# A nanobody against an archaeal DUF7718 protein

Our target was a DUF7718 domain-containing protein from Archaea: MADRERQQSWSEFLDSKRENILFVRFVFSQDFKSVEEFAVIYVSIMDDKTRQILRYDCSVFEGVHVHQFYKKPLAKKYLKMEKSFDAIEELVRTVREKWAVFLSEFKENRYI

Our starting binder was a nanobody, numbered here sequentially along its chain: EVQLVESGGGLVQAGGSLRLSCVASGIIDRDNVPAWYRQPPGNERDWVATIFALSKAYADSVKGRFTVSRDNAKNTLYLQMNSLEPEDTATYYCWDSNRKIWGQGTLVTVSS

Folding the sequences together gives this model.
Amino acid sequence: MADRERQQSWSEFLDSKRENILFVRFVFSQDFKSVEEFAVIYVSIMDDKTRQILRYDCSVFEGVHVHQFYKKPLAKKYLKMEKSFDAIEELVRTVREKWAVFLSEFKENRYI
Amino acid sequence: EVQLVESGGGLVQAGGSLRLSCVASGIIDRDNVPAWYRQPPGNERDWVATIFALSKAYADSVKGRFTVSRDNAKNTLYLQMNSLEPEDTATYYCWDSNRKIWGQGTLVTVSS
Repeated sequence: MADRERQQSWSEFLDSKRENILFVRFVFSQDFKSVEEFAVIYVSIMDDKTRQILRYDCSVFEGVHVHQFYKKPLAKKYLKMEKSFDAIEELVRTVREKWAVFLSEFKENRYI
Repeated sequence: EVQLVESGGGLVQAGGSLRLSCVASGIIDRDNVPAWYRQPPGNERDWVATIFALSKAYADSVKGRFTVSRDNAKNTLYLQMNSLEPEDTATYYCWDSNRKIWGQGTLVTVSS
């Protein structure tokens, strides 16, 4: 359980039926002045399973990238973004605005 | 091969507590978003709780009574169930969204 004091996280429901959840975590740099790692994940509770629809993440060794689970084939795509609070804020806004579009595409591709 | 094995179920009196465990064989990714589900006798499987990093989400019926947690060193997901009621009687399953697998389930029976 490394760096609990540097790790922060929160979540919010994206819809009134509480079936769609945004999860965010990030890890402060050791001097607490910047972001070292983060993840922004959209999860849907559907039928009898929770599904990751979309994940943005980075680590100490890897730049910001996205996993688009709503697409086939699955691919990791690198983004031109810094590891920063501004990046987290932008990605959170993207999910808040477009989660229903991502979900719709996920459901369409399950049968292809 | 990855398997999930639930344990800790049993018979308990209303108002009692149980702690369920779900042990994964193999490495669990930090960005896995596992969940607990339950299936009451003769009913559909219902979502109970989801955890990502330090953030947790719960079904309304269990909020305040159940706590999901995990120990990454042990590849184990926990569900602490307090103030149990007869309507909590169900088979409890863990779900791994990355690997798309269920555990075999552990039965919880709450007597009045």

The site lay mostly on the target's strands, where hydrophobic Phe23, Ile41 and Val43 sat among polar and charged residues. Every structure and binding verdict you'll hear came from computation, with nothing measured. Each mutant was made from, and compared with, the best design so far, the incumbent.

## Phenylalanine 52 to methionine

Let's begin in CDR2, where the binder's Phe52 packed against the target's Phe23, Arg25, Ala39 and Ile41. The predicted change in binding was a large decrease. No reliable pose emerged, perhaps because a flexible chain could not stand in for a flat ring.

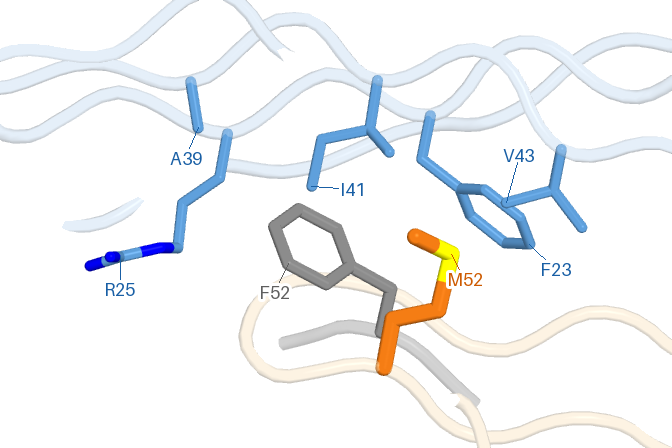
Phenylalanine 52 to methionine, old side chain gray and new orange, with the target's Phe23, Arg25 and Ile41 in blue. In every panel, a dashed line is a polar contact in that particular model; the text goes by what most predictions agree on, which may be fewer bonds.

## Alanine 57 to valine

Also in CDR2, Ala57 just grazed the target's Phe13, Ile21 and Phe23. If I had to sum up the prediction, it'd be much worse. The mutant could not be placed with confidence; branching so near the backbone may have fitted badly.

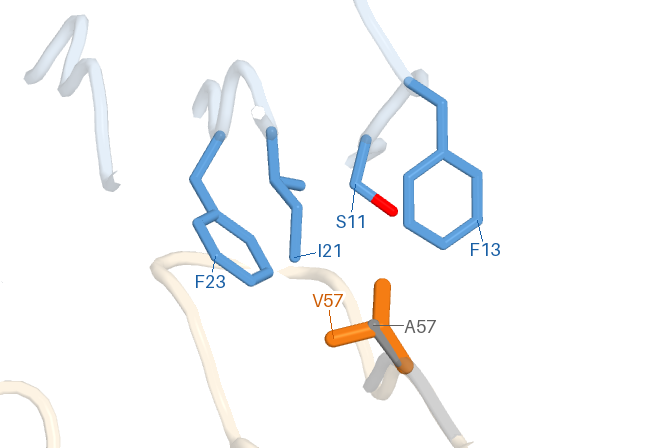
Alanine 57 to valine, overlaid on the earlier pose, with the target's Phe13, Ile21 and Phe23.

## Arginine 30 to lysine

In CDR1, Arg30 formed a salt bridge with the target's Glu37 and packed on its Arg25 despite their like charges. Predicted binding seemed weaker than the incumbent's. Lysine kept the bridge but lost the packing, and the binder's Trp95 lost a hydrogen bond to the target's Thr50. Arginine's flat guanidinium group probably offered more than charge.

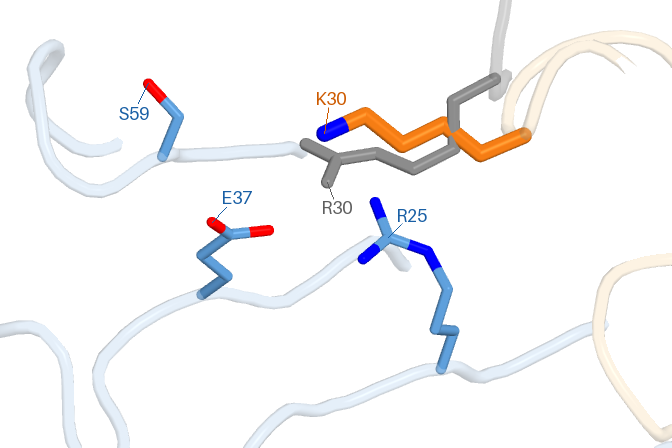
Arginine 30 to lysine, with the target's Arg25 and Glu37.

## Leucine 54 to glycine

Leu54, in CDR2, hydrogen-bonded through its backbone to the target's Ser9. The computed change in binding was essentially none, and leucine stayed. Glycine only brushed that serine, so neither the bond nor the side chain seemed decisive.

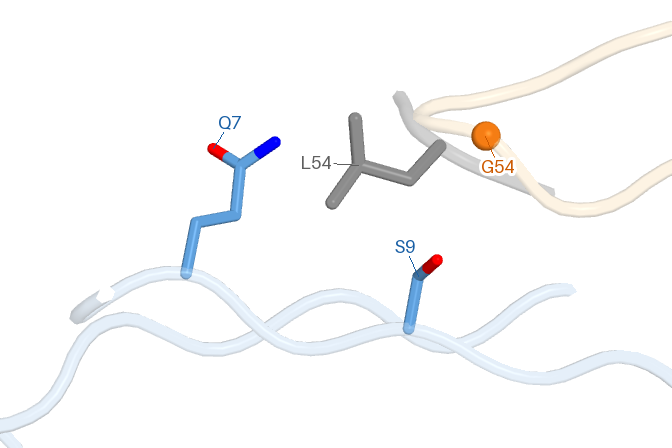
Leucine 54 to glycine, with the target's Gln7 and Ser9.

## Alanine 57 to proline

Now back to the binder's Ala57, at the fringe of the target's Phe13, Ile21 and Phe23. In brief, the prediction was far worse, with no trustworthy pose. Proline restricts the backbone and removes its amide hydrogen, either of which might have disturbed CDR2.

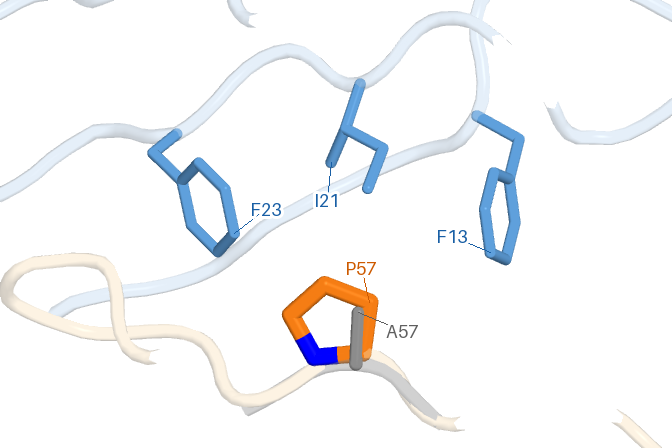
Alanine 57 to proline, superimposed on the earlier pose, with the target's Phe13, Ile21 and Phe23.

## Phenylalanine 52 to tyrosine

Recall that the binder's Phe52 lay against the target's Phe23, Arg25, Ala39 and Ile41. Modelled binding seemed stronger, and this mutant became the incumbent. Tyrosine kept that packing and added a hydrogen bond to the target's Arg25. Its hydroxyl apparently suited a greasy patch with a polar rim.

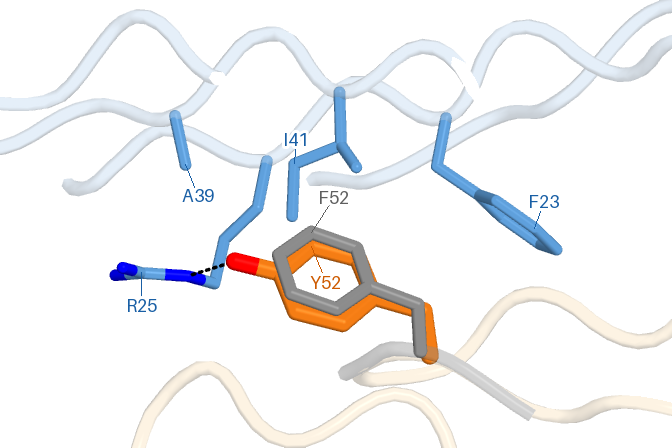
Phenylalanine 52 to tyrosine, with the target's Phe23, Arg25, Ala39 and Ile41.

## Serine 97 to methionine and asparagine 98 to histidine

In CDR3, Ser97 skimmed the target's Thr50 and Gln52, while Asn98 hydrogen-bonded to that glutamine. Predicted binding showed a steep decrease, and no convincing pose remained. Added bulk or a lost bond could have been responsible, but I couldn't separate the two replacements.

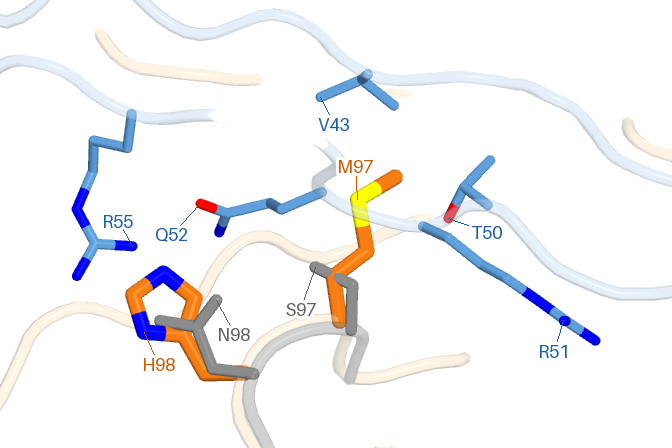
Serine 97 to methionine and asparagine 98 to histidine, on the earlier pose, with the target's Thr50 and Gln52.

## Tyrosine 52 to serine and serine 97 to lysine

The binder's Tyr52 packed on the target's hydrophobic patch and bonded to its Arg25; Ser97 hardly met the target's Thr50 and Gln52. My summary of the prediction would be much worse. There was no dependable pose. Losing the ring was a plausible cause, though the lysine might also have hurt.

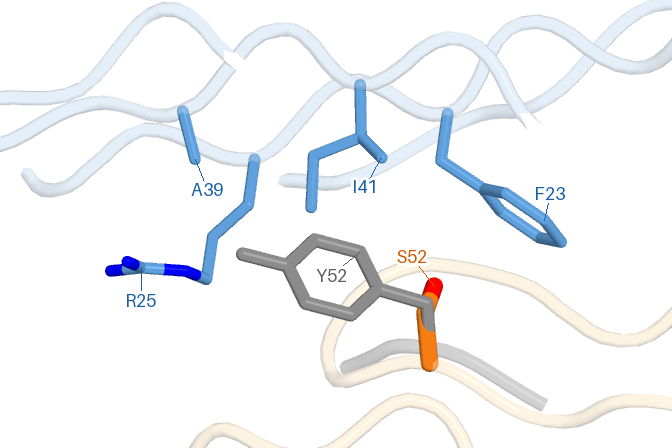
Tyrosine 52 to serine, overlaid on the earlier pose, with the target's Phe23, Arg25 and Ile41.

## Aspartate 31 to glycine

Asp31, in CDR1, salt-bridged to the target's Arg25, packed on its Arg55 and made a backbone hydrogen bond to its Gln52, all near its like-charged Asp57. Predicted binding seemed far weaker than the incumbent's, and the pose became uncertain. Presumably an acid belonged between those arginines, although glycine may also have loosened the loop.

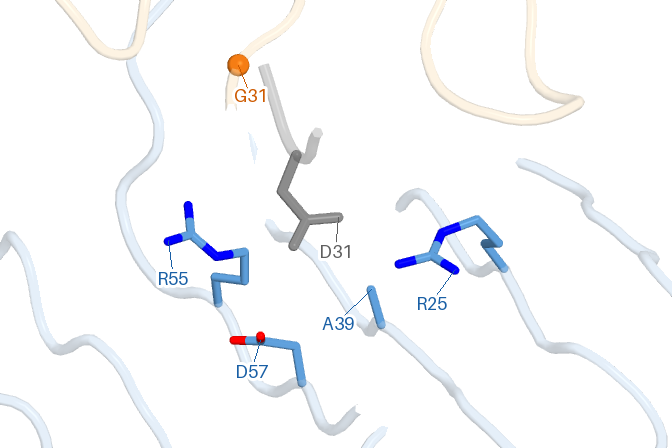
Aspartate 31 to glycine, on the earlier pose, with the target's Arg25, Arg55 and Asp57.

## Aspartate 31 to serine and tyrosine 52 to phenylalanine

Both of these binder residues engaged the target's Arg25, Asp31 by charge and Tyr52 by packing and hydrogen bonding. The computed change in binding was a sharp decrease, with no credible pose. Phenylalanine had supported a pose in the starting design, so I suspected the missing acid, without being able to isolate it.

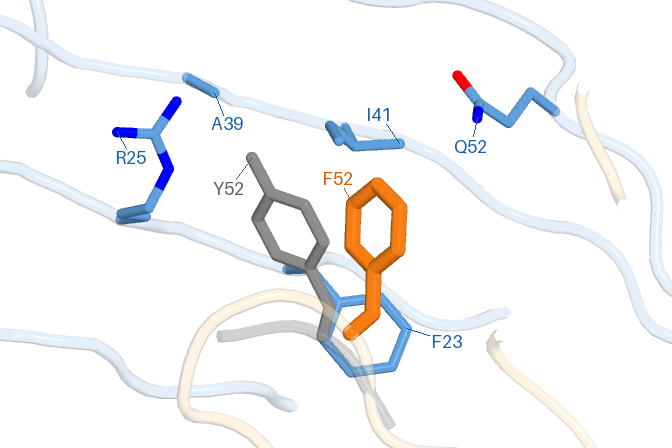
Tyrosine 52 to phenylalanine, superimposed on the earlier pose, with the target's Phe23, Arg25 and Ile41.

## Lysine 56 to alanine

Lys56, in CDR2, made only glancing contact with the target's Ser11. In a word, the prediction was better, and we had a new incumbent. Alanine's backbone hydrogen-bonded to that serine. The binder's Ser55 gained packing on the target's Ser9, and its Ala57 on the target's Phe13 and Ile21, though its Val33 left the target's Phe23. Trimming a long side chain probably let CDR2 settle closer.

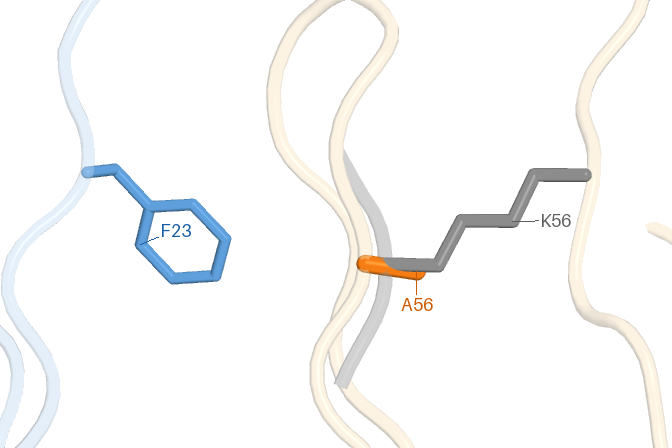
Lysine 56 to alanine, with the target's Phe23.

## Serine 97 to alanine and lysine 100 to glutamate

In CDR3, Ser97 grazed the target's Thr50, and Lys100 sat near the target's similarly charged Arg51. Predicted binding seemed stronger than the incumbent's, so both replacements were carried forward. Alanine still just grazed, while glutamate formed a salt bridge with that arginine. Elsewhere, the binder's Tyr37 gained a hydrogen bond to the target's Thr50 as its Trp95 lost one. Turning repulsion into attraction was the likeliest explanation, but neither replacement was tested alone.

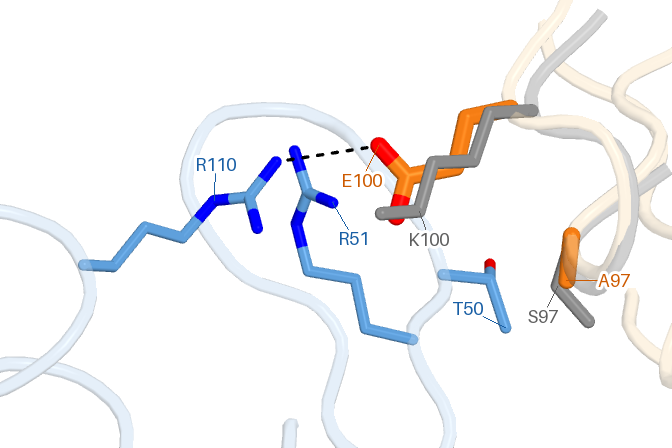
Serine 97 to alanine and lysine 100 to glutamate, with the target's Thr50 and Arg51.

## Alanine 57 to tyrosine

By now the binder's Ala57 packed on the target's Phe13 and Ile21. The modelled change in binding was a decrease. Tyrosine reached further, adding contacts with the target's Ser11 and Phe23. But the binder's Trp47 lost the target's Phe13 and Ile21, and its Ala53 lost the target's Arg25. The ring seemed to win its contacts at its neighbours' expense.

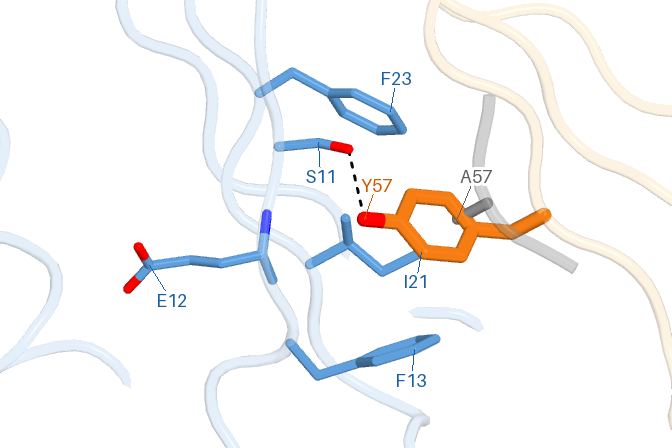
Alanine 57 to tyrosine, with the target's Ser11, Phe13, Ile21 and Phe23.

## Alanine 56 to glutamate

In this incumbent, Ala56 only lightly touched the target's Ser11 and Phe23. My one word for the prediction would be worse. Glutamate still brushed the serine, but the binder's Ala57 came off the target's Phe13 and Ile21, and its Arg30 off the target's Arg25. Since lysine had also trailed alanine, length looked more important than the sign of the charge.

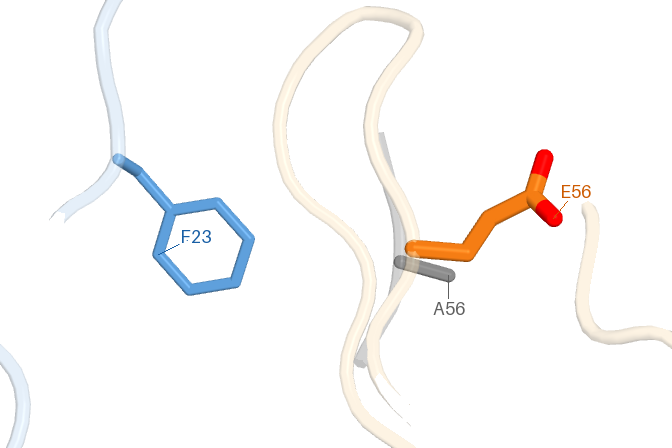
Alanine 56 to glutamate, with the target's Phe23.

## Tyrosine 52 to phenylalanine

The binder's Tyr52 packed on the target's Phe23, Arg25 and Ile41 and hydrogen-bonded to the arginine. Computed binding seemed weaker than the incumbent's. Phenylalanine kept the packing and added the target's Ala39, but lost the bond, again pointing to the hydroxyl's value.

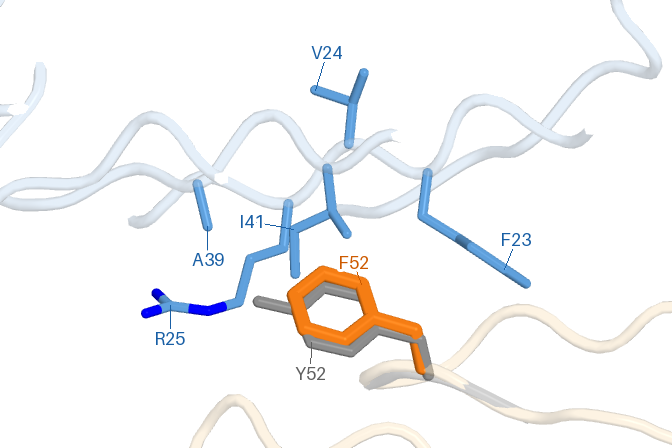
Tyrosine 52 to phenylalanine, with the target's Phe23, Arg25, Ala39 and Ile41.

## Leucine 54 to serine

The binder's Leu54 now rested on the target's Gln7, with its backbone bonded to the target's Ser9. The predicted change in binding was negligible, and the incumbent stood. Serine gave up the packing but hydrogen-bonded to the target's Ser9. As with glycine, the position appeared forgiving.

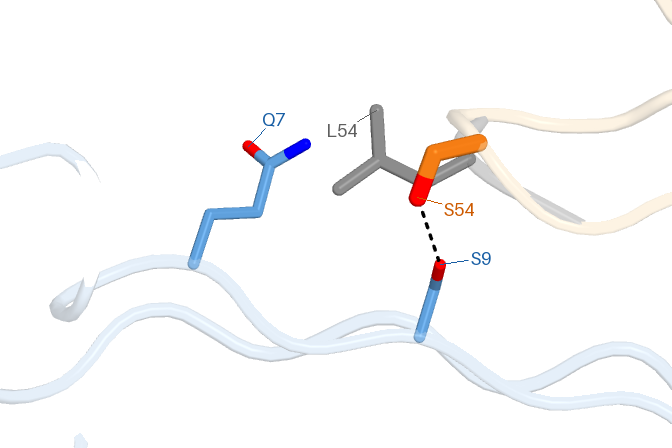
Leucine 54 to serine, with the target's Gln7 and Ser9.

## Alanine 35 to threonine

Ala35, in CDR1, scarcely reached the target's Thr50. Summed up in a word, the prediction was neutral, so alanine remained. Threonine packed on and hydrogen-bonded to that residue, and the binder's Asp31 gained a salt bridge with the target's Arg55. The contacts did not explain why no gain followed.

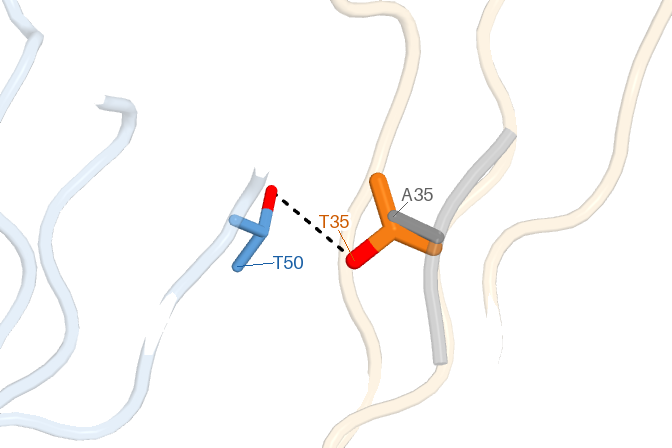
Alanine 35 to threonine, with the target's Thr50.

## What this target wanted

The best design carried phenylalanine 52 to tyrosine, lysine 56 to alanine, serine 97 to alanine and lysine 100 to glutamate. It had a confidently modelled interface and was predicted to bind far better than the start.

Here was its sequence: EVQLVESGGGLVQAGGSLRLSCVASGIIDRDNVPAWYRQPPGNERDWVATIYALSAAYADSVKGRFTVSRDNAKNTLYLQMNSLEPEDTATYYCWDANREIWGQGTLVTVSS

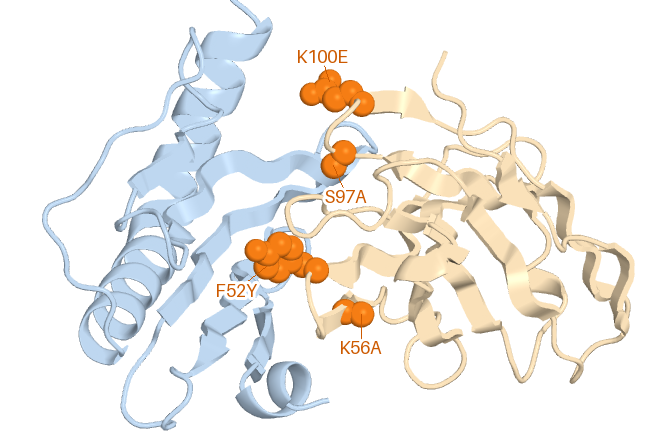
The final complex, target pale blue and binder pale orange, with side chains differing from the start as orange spheres.

So what should you take home? The predictions favored an aromatic ring at binder position 52, preferably tyrosine, covering the target's Phe23 and Ile41 and bonding to its Arg25. They favored alanine at binder positions 56 and 57, apparently letting CDR2 lie close to the target's strands.

Among the binder's charges, they favored arginine at 30, by the target's Glu37; aspartate at 31, by the target's Arg55, although it ended without a salt bridge; and, alongside alanine at 97, glutamate at 100, facing the target's Arg51. The binder's Tyr37, Trp47, Ser55, Asp60, Trp95 and Trp102 also carried contacts, but were never varied. Its positions 35 and 54 tolerated the replacements tried.

The predictions argued against losing the binder's ring at 52 or acid at 31, against long charged side chains at 56, and against valine, proline or tyrosine at 57. Extra contacts alone were no guarantee of better predicted binding.